The target is the Lsr2 protein from Streptosporangiaceae.

Target sequence: MSHNHDVVGYAEIIDRARDEFEAEFPMSTVRNWEKYRRAWVAKGSPARSGLRPRETPMPEPVATVNGTPAWCWQKVREWLLHSQRVEQPSTDGSPE

Starting minibinder: SGLYSLREAEERNEELIALLRRGEATDHDEFILEFARESAREDGSPEARESARRIERALAEYRRQKAQ

In silico complex, binder last:
């Protein structure tokens, strides 16, 4: 089954990062990721050439739920890896 | 810290300030420093206020150079 519509808010991002990557992010950190993205958009979404991976903004939300942004989890997951905030788990080899 | 851990953020800010002072900064570098300044102002601790002042002075000098 496809999870392209798996939609997450701030709290779910924290839970998923802990569950999949063993990464602990405070709520203030995750909210600051969105604040940075909004600042990026306010600047006209300038070209990304020359950005370090950690400087890339998080993906655009796919929805707003009760005034709070919501994202596609798969896109956030890919961004966490690309921006070097997490590392790929070593479970790719199917632990037994 | 938004983009970086606290230690990483401090090191990155000083690197970007140096680039600004040498006239080697990009528009992205200026944007990152603006964001860091605002984040430090929101933090409000003595160390954060000092960091924000350092960034503010560097941005002001850079902008004066660009206006010439």

All structures and outcomes here are predictions from a structural model, plausible but not verified by measurement.

## Variant 1: H28->F

Here's the takeaway for H28->F: predicted binding improves greatly. On binder helix 2, H28 rests against target W40, P46, A47 and L51 and hydrogen-bonds to the A47 backbone. Phenylalanine gives up that bond and P46, keeps the other contacts, and reaches target R48 and E55. A nonpolar ring probably suits this largely hydrophobic patch better. Binder R63 also comes near the like-charged target K43. This variant becomes the current lead, so F28 carries forward.

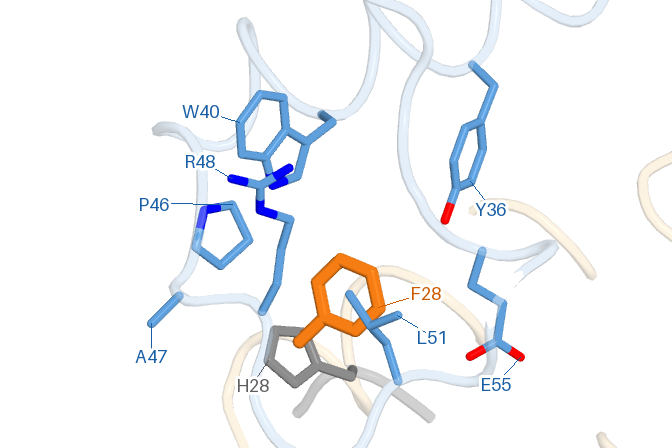
H28->F, with the old side chain in gray, the new one in orange, and target residues including W40, A47 and L51 in blue. In every panel, a dashed line is a polar contact in that particular model; some don't hold up in repeat predictions, and the text doesn't count them.

## Variant 2: S39->N

If the current lead undergoes S39->N, its complex with the target is expected to form far less readily. S39, on helix 2, has no stable target contact. Asparagine only grazes target R54, while binder F28 loses target R48. The larger side chain may disturb how the helix sits.

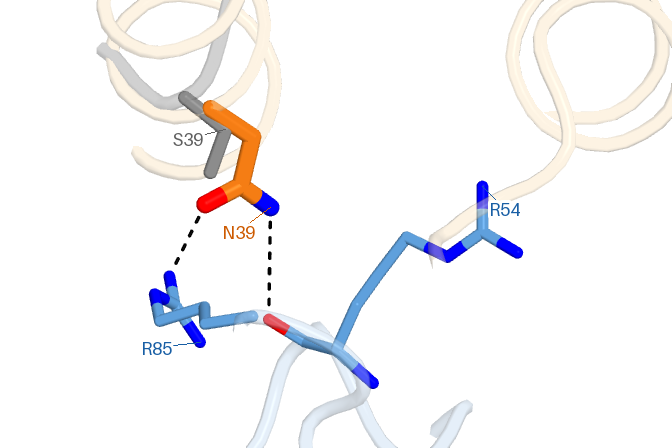
S39->N near target R54 and R85, with the old binder laid onto the new pose.

## Variant 3: E14->R

The binder is changed by E14->R, and what follows is weaker predicted binding. Neither side chain at this helix 1 position steadily touches the target. Elsewhere, binder F35 loses target A39, and binder R63 leaves the vicinity of target K43. Reversing the charge may be unhelpful near a site rich in arginine and lysine, but no direct contact explains the result.

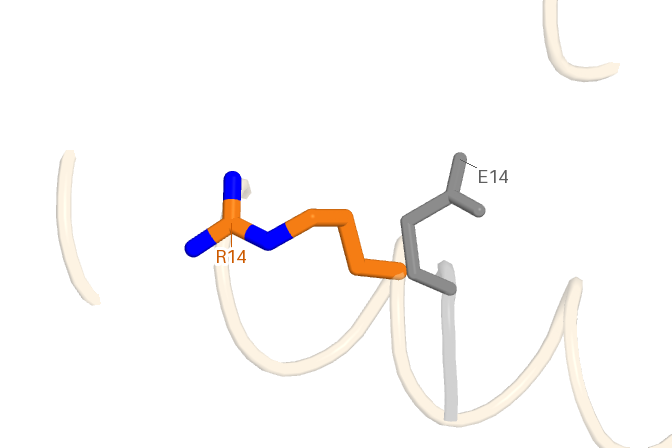
E14->R, with no target residue close enough to draw.

## Variant 4: F28->D

For F28->D, the computed call on binding is strongly unfavorable. The binder's ring lies against target W40, A47, R48, L51 and E55, whereas aspartate finds no lasting partner and the binder docks differently. A short, charged side chain is costly to bury and probably cannot cover this surface.

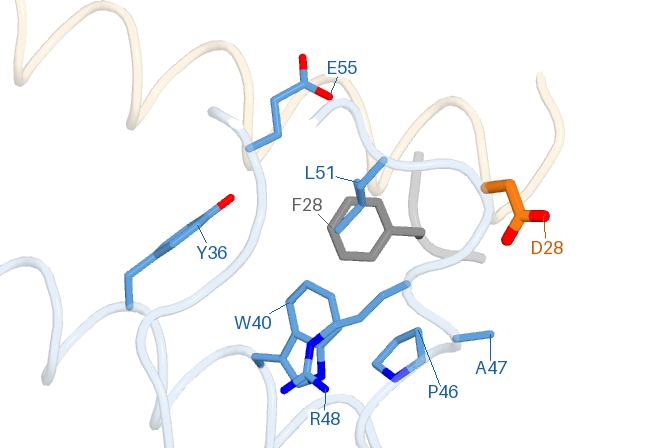
F28->D beside target residues including W40, A47, R48 and L51.

## Variant 5: I32->S

The takeaway for I32->S is that predicted binding holds about steady. I32, on binder helix 2, sits against target Y36 and E55. Serine trades that packing for a hydrogen bond to E55, which may make up for the lost nonpolar contact. The current lead keeps I32.

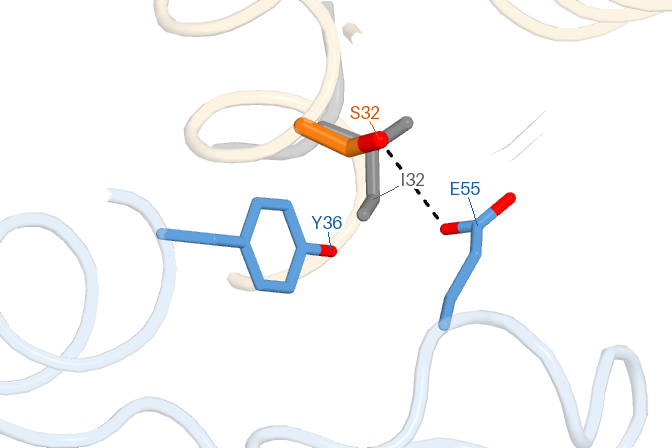
I32->S with target Y36 and E55.

## Variant 6: T26->D

With T26->D, the complex is predicted to form much less readily. T26, in the binder loop before helix 2, only brushes target S49, yet with aspartate the binder cannot be placed reliably. Such a light contact does not explain the loss, though the loop's shape might depend on this residue.

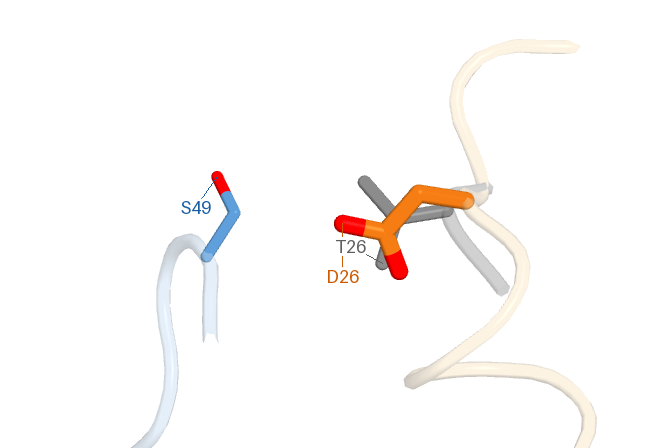
T26->D near target S49, with the variant laid onto the earlier design's pose.

## Variant 7: F28->E

The binder takes F28->E, and the modelled result is severely impaired binding. The ring's broad contact with the patch around target W40 and L51 shrinks to a glancing touch on A47, and the binder adopts another pose. Glutamate is longer than aspartate but also does poorly, suggesting that extra reach cannot compensate for replacing the ring with a charge.

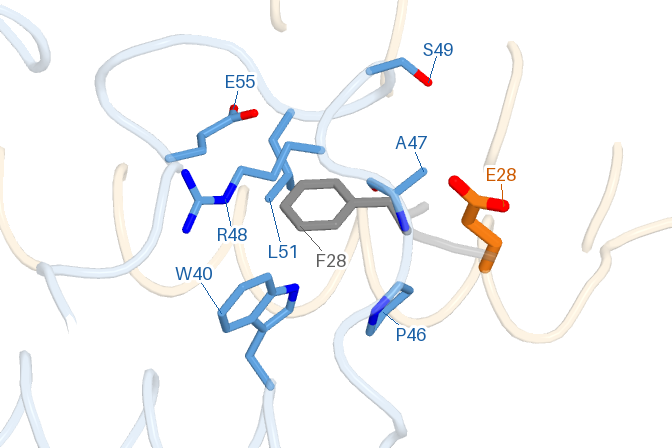
F28->E among target residues including W40, A47 and L51.

## Variant 8: F31->R

The verdict on F31->R is strongly unfavorable for predicted binding. F31, on binder helix 2, nestles among target Y36, A39, W40 and K43. With arginine, no dependable bound arrangement emerges. The substitution probably removes packing against the target's aromatic rings while bringing a positive charge close to K43.

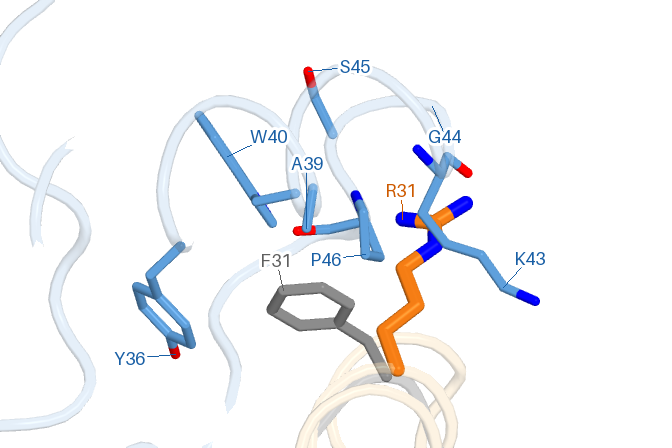
F31->R laid onto the earlier design's pose, with target residues including Y36, A39, W40 and K43.

## Variant 9: R12->F

Here's the upshot of R12->F: predicted binding deteriorates sharply. R12, on binder helix 1, forms a salt bridge with target E55 and lies against target R52 despite their like charges. The phenylalanine variant has no convincing docked position. A ring could in principle stack on R52, but it cannot replace the salt bridge.

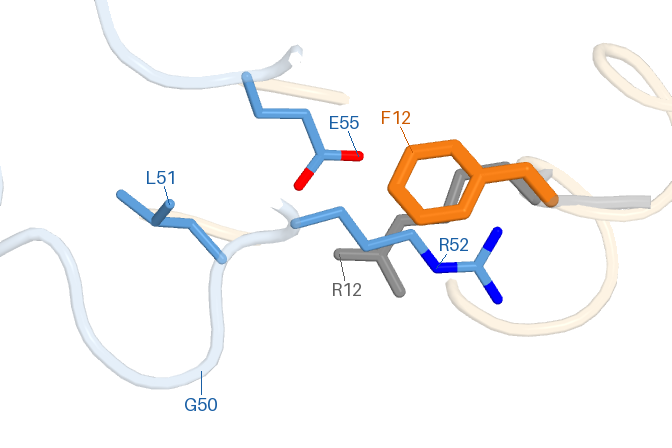
R12->F laid onto the earlier design's pose, near target R52 and E55.

## Variant 10: R12->E

If the binder undergoes R12->E, the complex is expected to form far less readily. Glutamate would remove the repulsion with target R52, but it would also turn the salt bridge with target E55 into a meeting of negative charges. The binder's placement becomes uncertain. Together with the phenylalanine result, this suggests that pairing with E55 outweighs the cost of sitting beside R52.

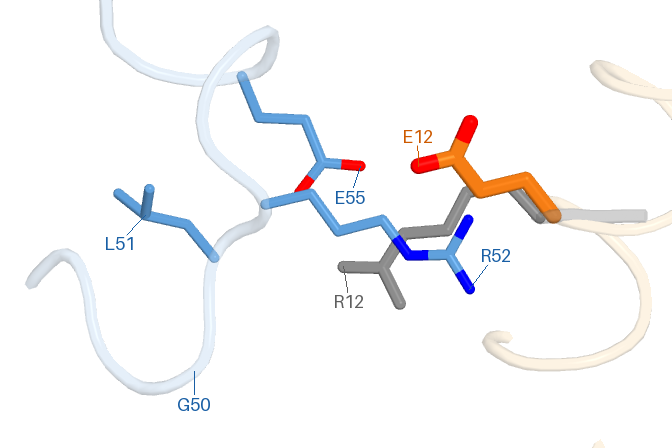
R12->E laid onto the earlier design's pose, near target R52 and E55.

## Variant 11: F28->I

The binder is changed by F28->I, and what follows is a large drop in predicted binding. Isoleucine touches target W40 and P46 but gives up A47, R48, L51 and E55.

The pose shifts, bringing binder L3 onto target V86 and E87 and moving binder I32 from target Y36 to L51. Binder E34 loses its salt bridge to target K43, and binder F35 loses target A39. Hydrophobicity alone seems insufficient at position 28, where the broad, flat ring probably matters.

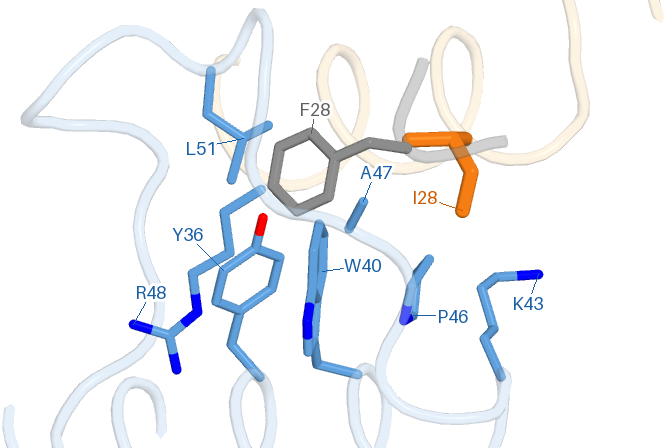
F28->I with target residues including W40, P46 and L51.

## Variant 12: N13->A

For N13->A, the call on modelled binding is strongly unfavorable. N13, on binder helix 1, has no persistent target contact, yet the alanine variant cannot be docked with confidence. The contacts do not explain this, although a role within the binder's own fold is possible.

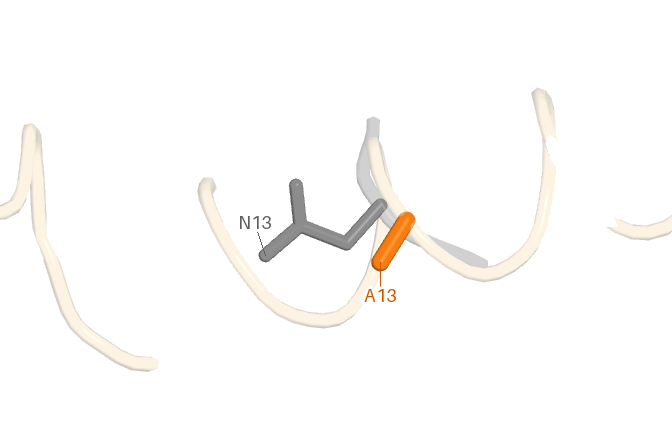
N13->A laid onto the earlier design's pose, with no target residue close enough to draw.

## Variant 13: E42->D

The takeaway for E42->D is that predicted binding deteriorates greatly. E42, on binder helix 2, forms a salt bridge with target K35, while aspartate instead hydrogen-bonds to target T29.

In the shifted pose, binder L3 meets target V86 and binder Y4 meets target Q84. Binder F28 trades target A47 and E55 for K43, and binder E34 loses its salt bridge to that lysine. Since the charge is unchanged, glutamate's extra methylene is probably what lets it reach K35 with the other contacts in place.

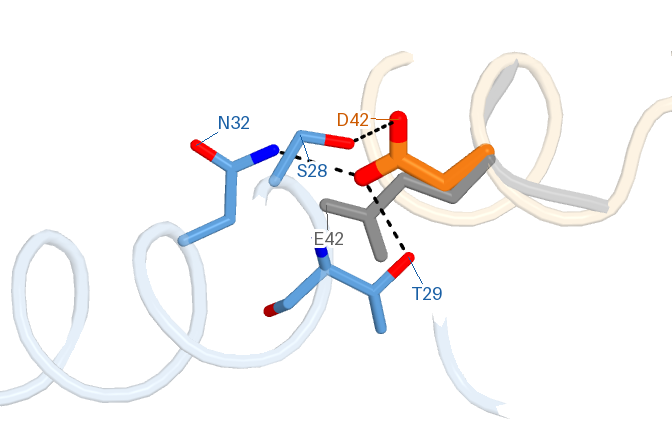
E42->D near target S28, T29 and N32, with the old binder laid onto the new pose.

## Variant 14: F31->K

With F31->K, the complex is predicted to form much less readily. The binder loses the ring that sits among target Y36, A39, W40 and K43, and no reliable pose remains. As with arginine, a flexible, positively charged chain seems a poor match for an aromatic patch edged by lysine.

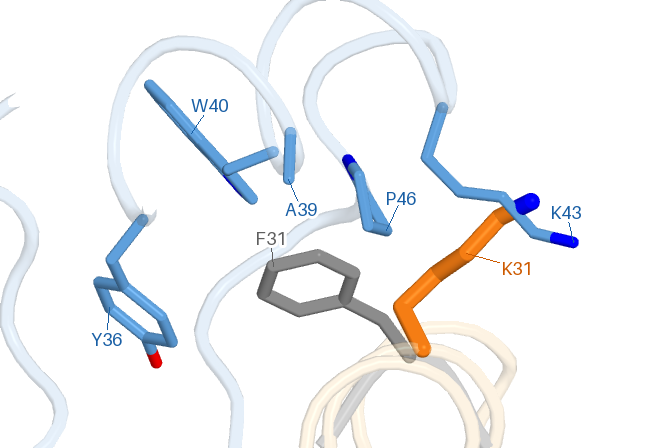
F31->K laid onto the earlier design's pose, with target residues including Y36, W40 and K43.

## Variant 15: E8->Q

The binder takes E8->Q, and the computed consequence is much weaker binding. E8, on binder helix 1, forms a salt bridge with target R54 in the starting design but only skims it in the current lead. Glutamine keeps the size, removes the charge and leaves the docking unresolved. Attraction to R54 may matter more than the light contact suggests.

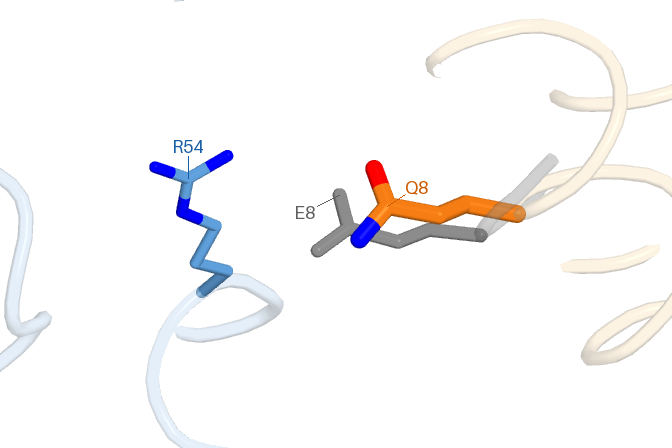
E8->Q laid onto the earlier design's pose, beside target R54.

## Variant 16: E15->W

The verdict on E15->W is strongly unfavorable for predicted binding. E15, on binder helix 1, makes a salt bridge with target R52, and the tryptophan variant has no well-defined bound position. An indole can interact favorably with arginine, but here it apparently cannot replace the charge pair, and its bulk may be hard to fit.

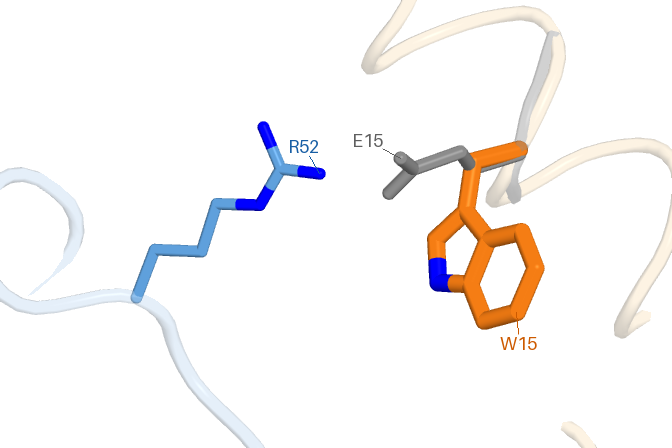
E15->W laid onto the earlier design's pose, beside target R52.

## Variant 17: Y4->N

Here's the upshot of Y4->N: predicted binding falls steeply. Y4, in the binder's N-terminal loop, lies against target R54 and E55 and hydrogen-bonds to E55. With asparagine, the binder's location is uncertain. Asparagine can form hydrogen bonds too, but it probably lacks the reach and packing surface that tyrosine supplies.

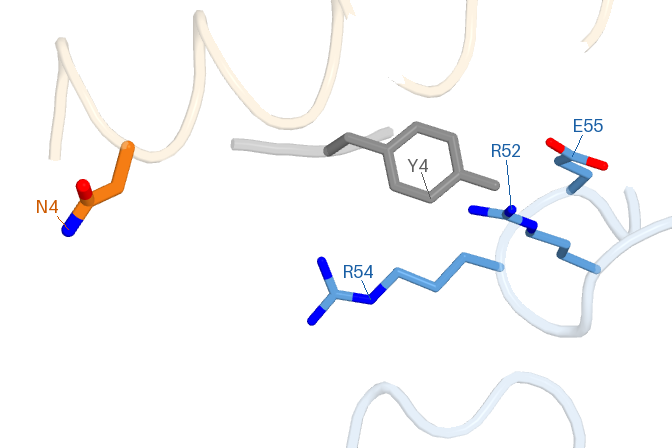
Y4->N laid onto the earlier design's pose, with target R52, R54 and E55.

## Variant 18: I32->L

If the binder undergoes I32->L, its complex with the target is expected to form more readily. Leucine contacts target Y36 and E55 just as isoleucine does, so the partners alone do not explain the gain. Branching farther from the backbone may improve the fit or better suit helix 2. This variant becomes the current lead.

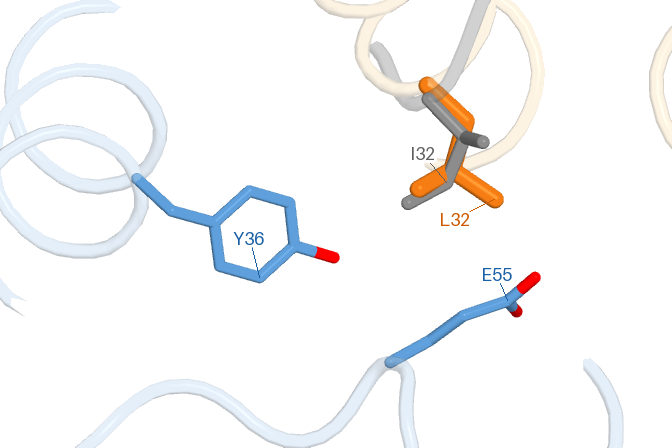
I32->L with target Y36 and E55.

## What this target wants

The best design overall carries H28->F/I32->L. It is predicted to bind far better than the starting design, and its interface is modelled with confidence.

Final sequence: SGLYSLREAEERNEELIALLRRGEATDFDEFLLEFARESAREDGSPEARESARRIERALAEYRRQKAQ

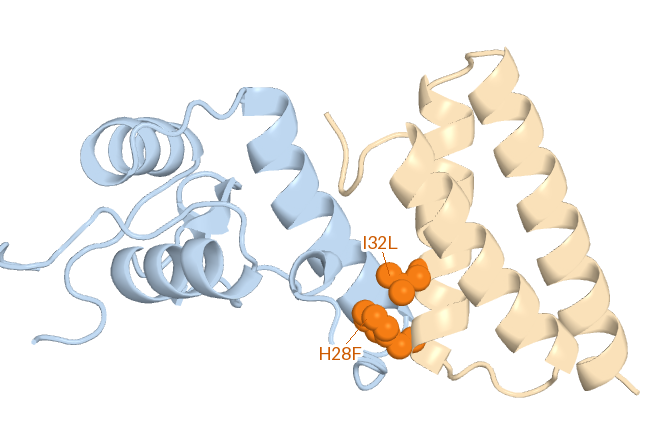
The whole final complex, with the target in pale blue, the binder in pale orange, and the side chains changed by H28->F/I32->L as orange spheres.

The predictions favor an aromatic core on binder helix 2, with F28 against target W40 and the P46 to R48 loop, and F31 among target Y36, A39, W40 and K43. Binder F35 extends this surface, though it is never varied. Position 32 is more forgiving: serine is tolerated, and leucine does best of those tried.

Around that core, they favor matched polar partners of sufficient length. Binder Y4 and R12 engage target E55, while binder E8, E15 and E42 pair with target R54, R52 and K35, respectively. The final model also has binder E34 paired with target K43, and binder T26 and D29 hydrogen-bonded to target S49, although E34 and D29 are not tested.

The predictions argue against acidic residues or isoleucine at binder position 28, positive charges at 31, trading Y4 for a short amide, and neutralizing, reversing or shortening the tested salt-bridge partners. They also favor retaining binder N13, E14, T26 and S39, where the substitutions tried weaken modelled binding even though the original residues make little or no target contact when tested.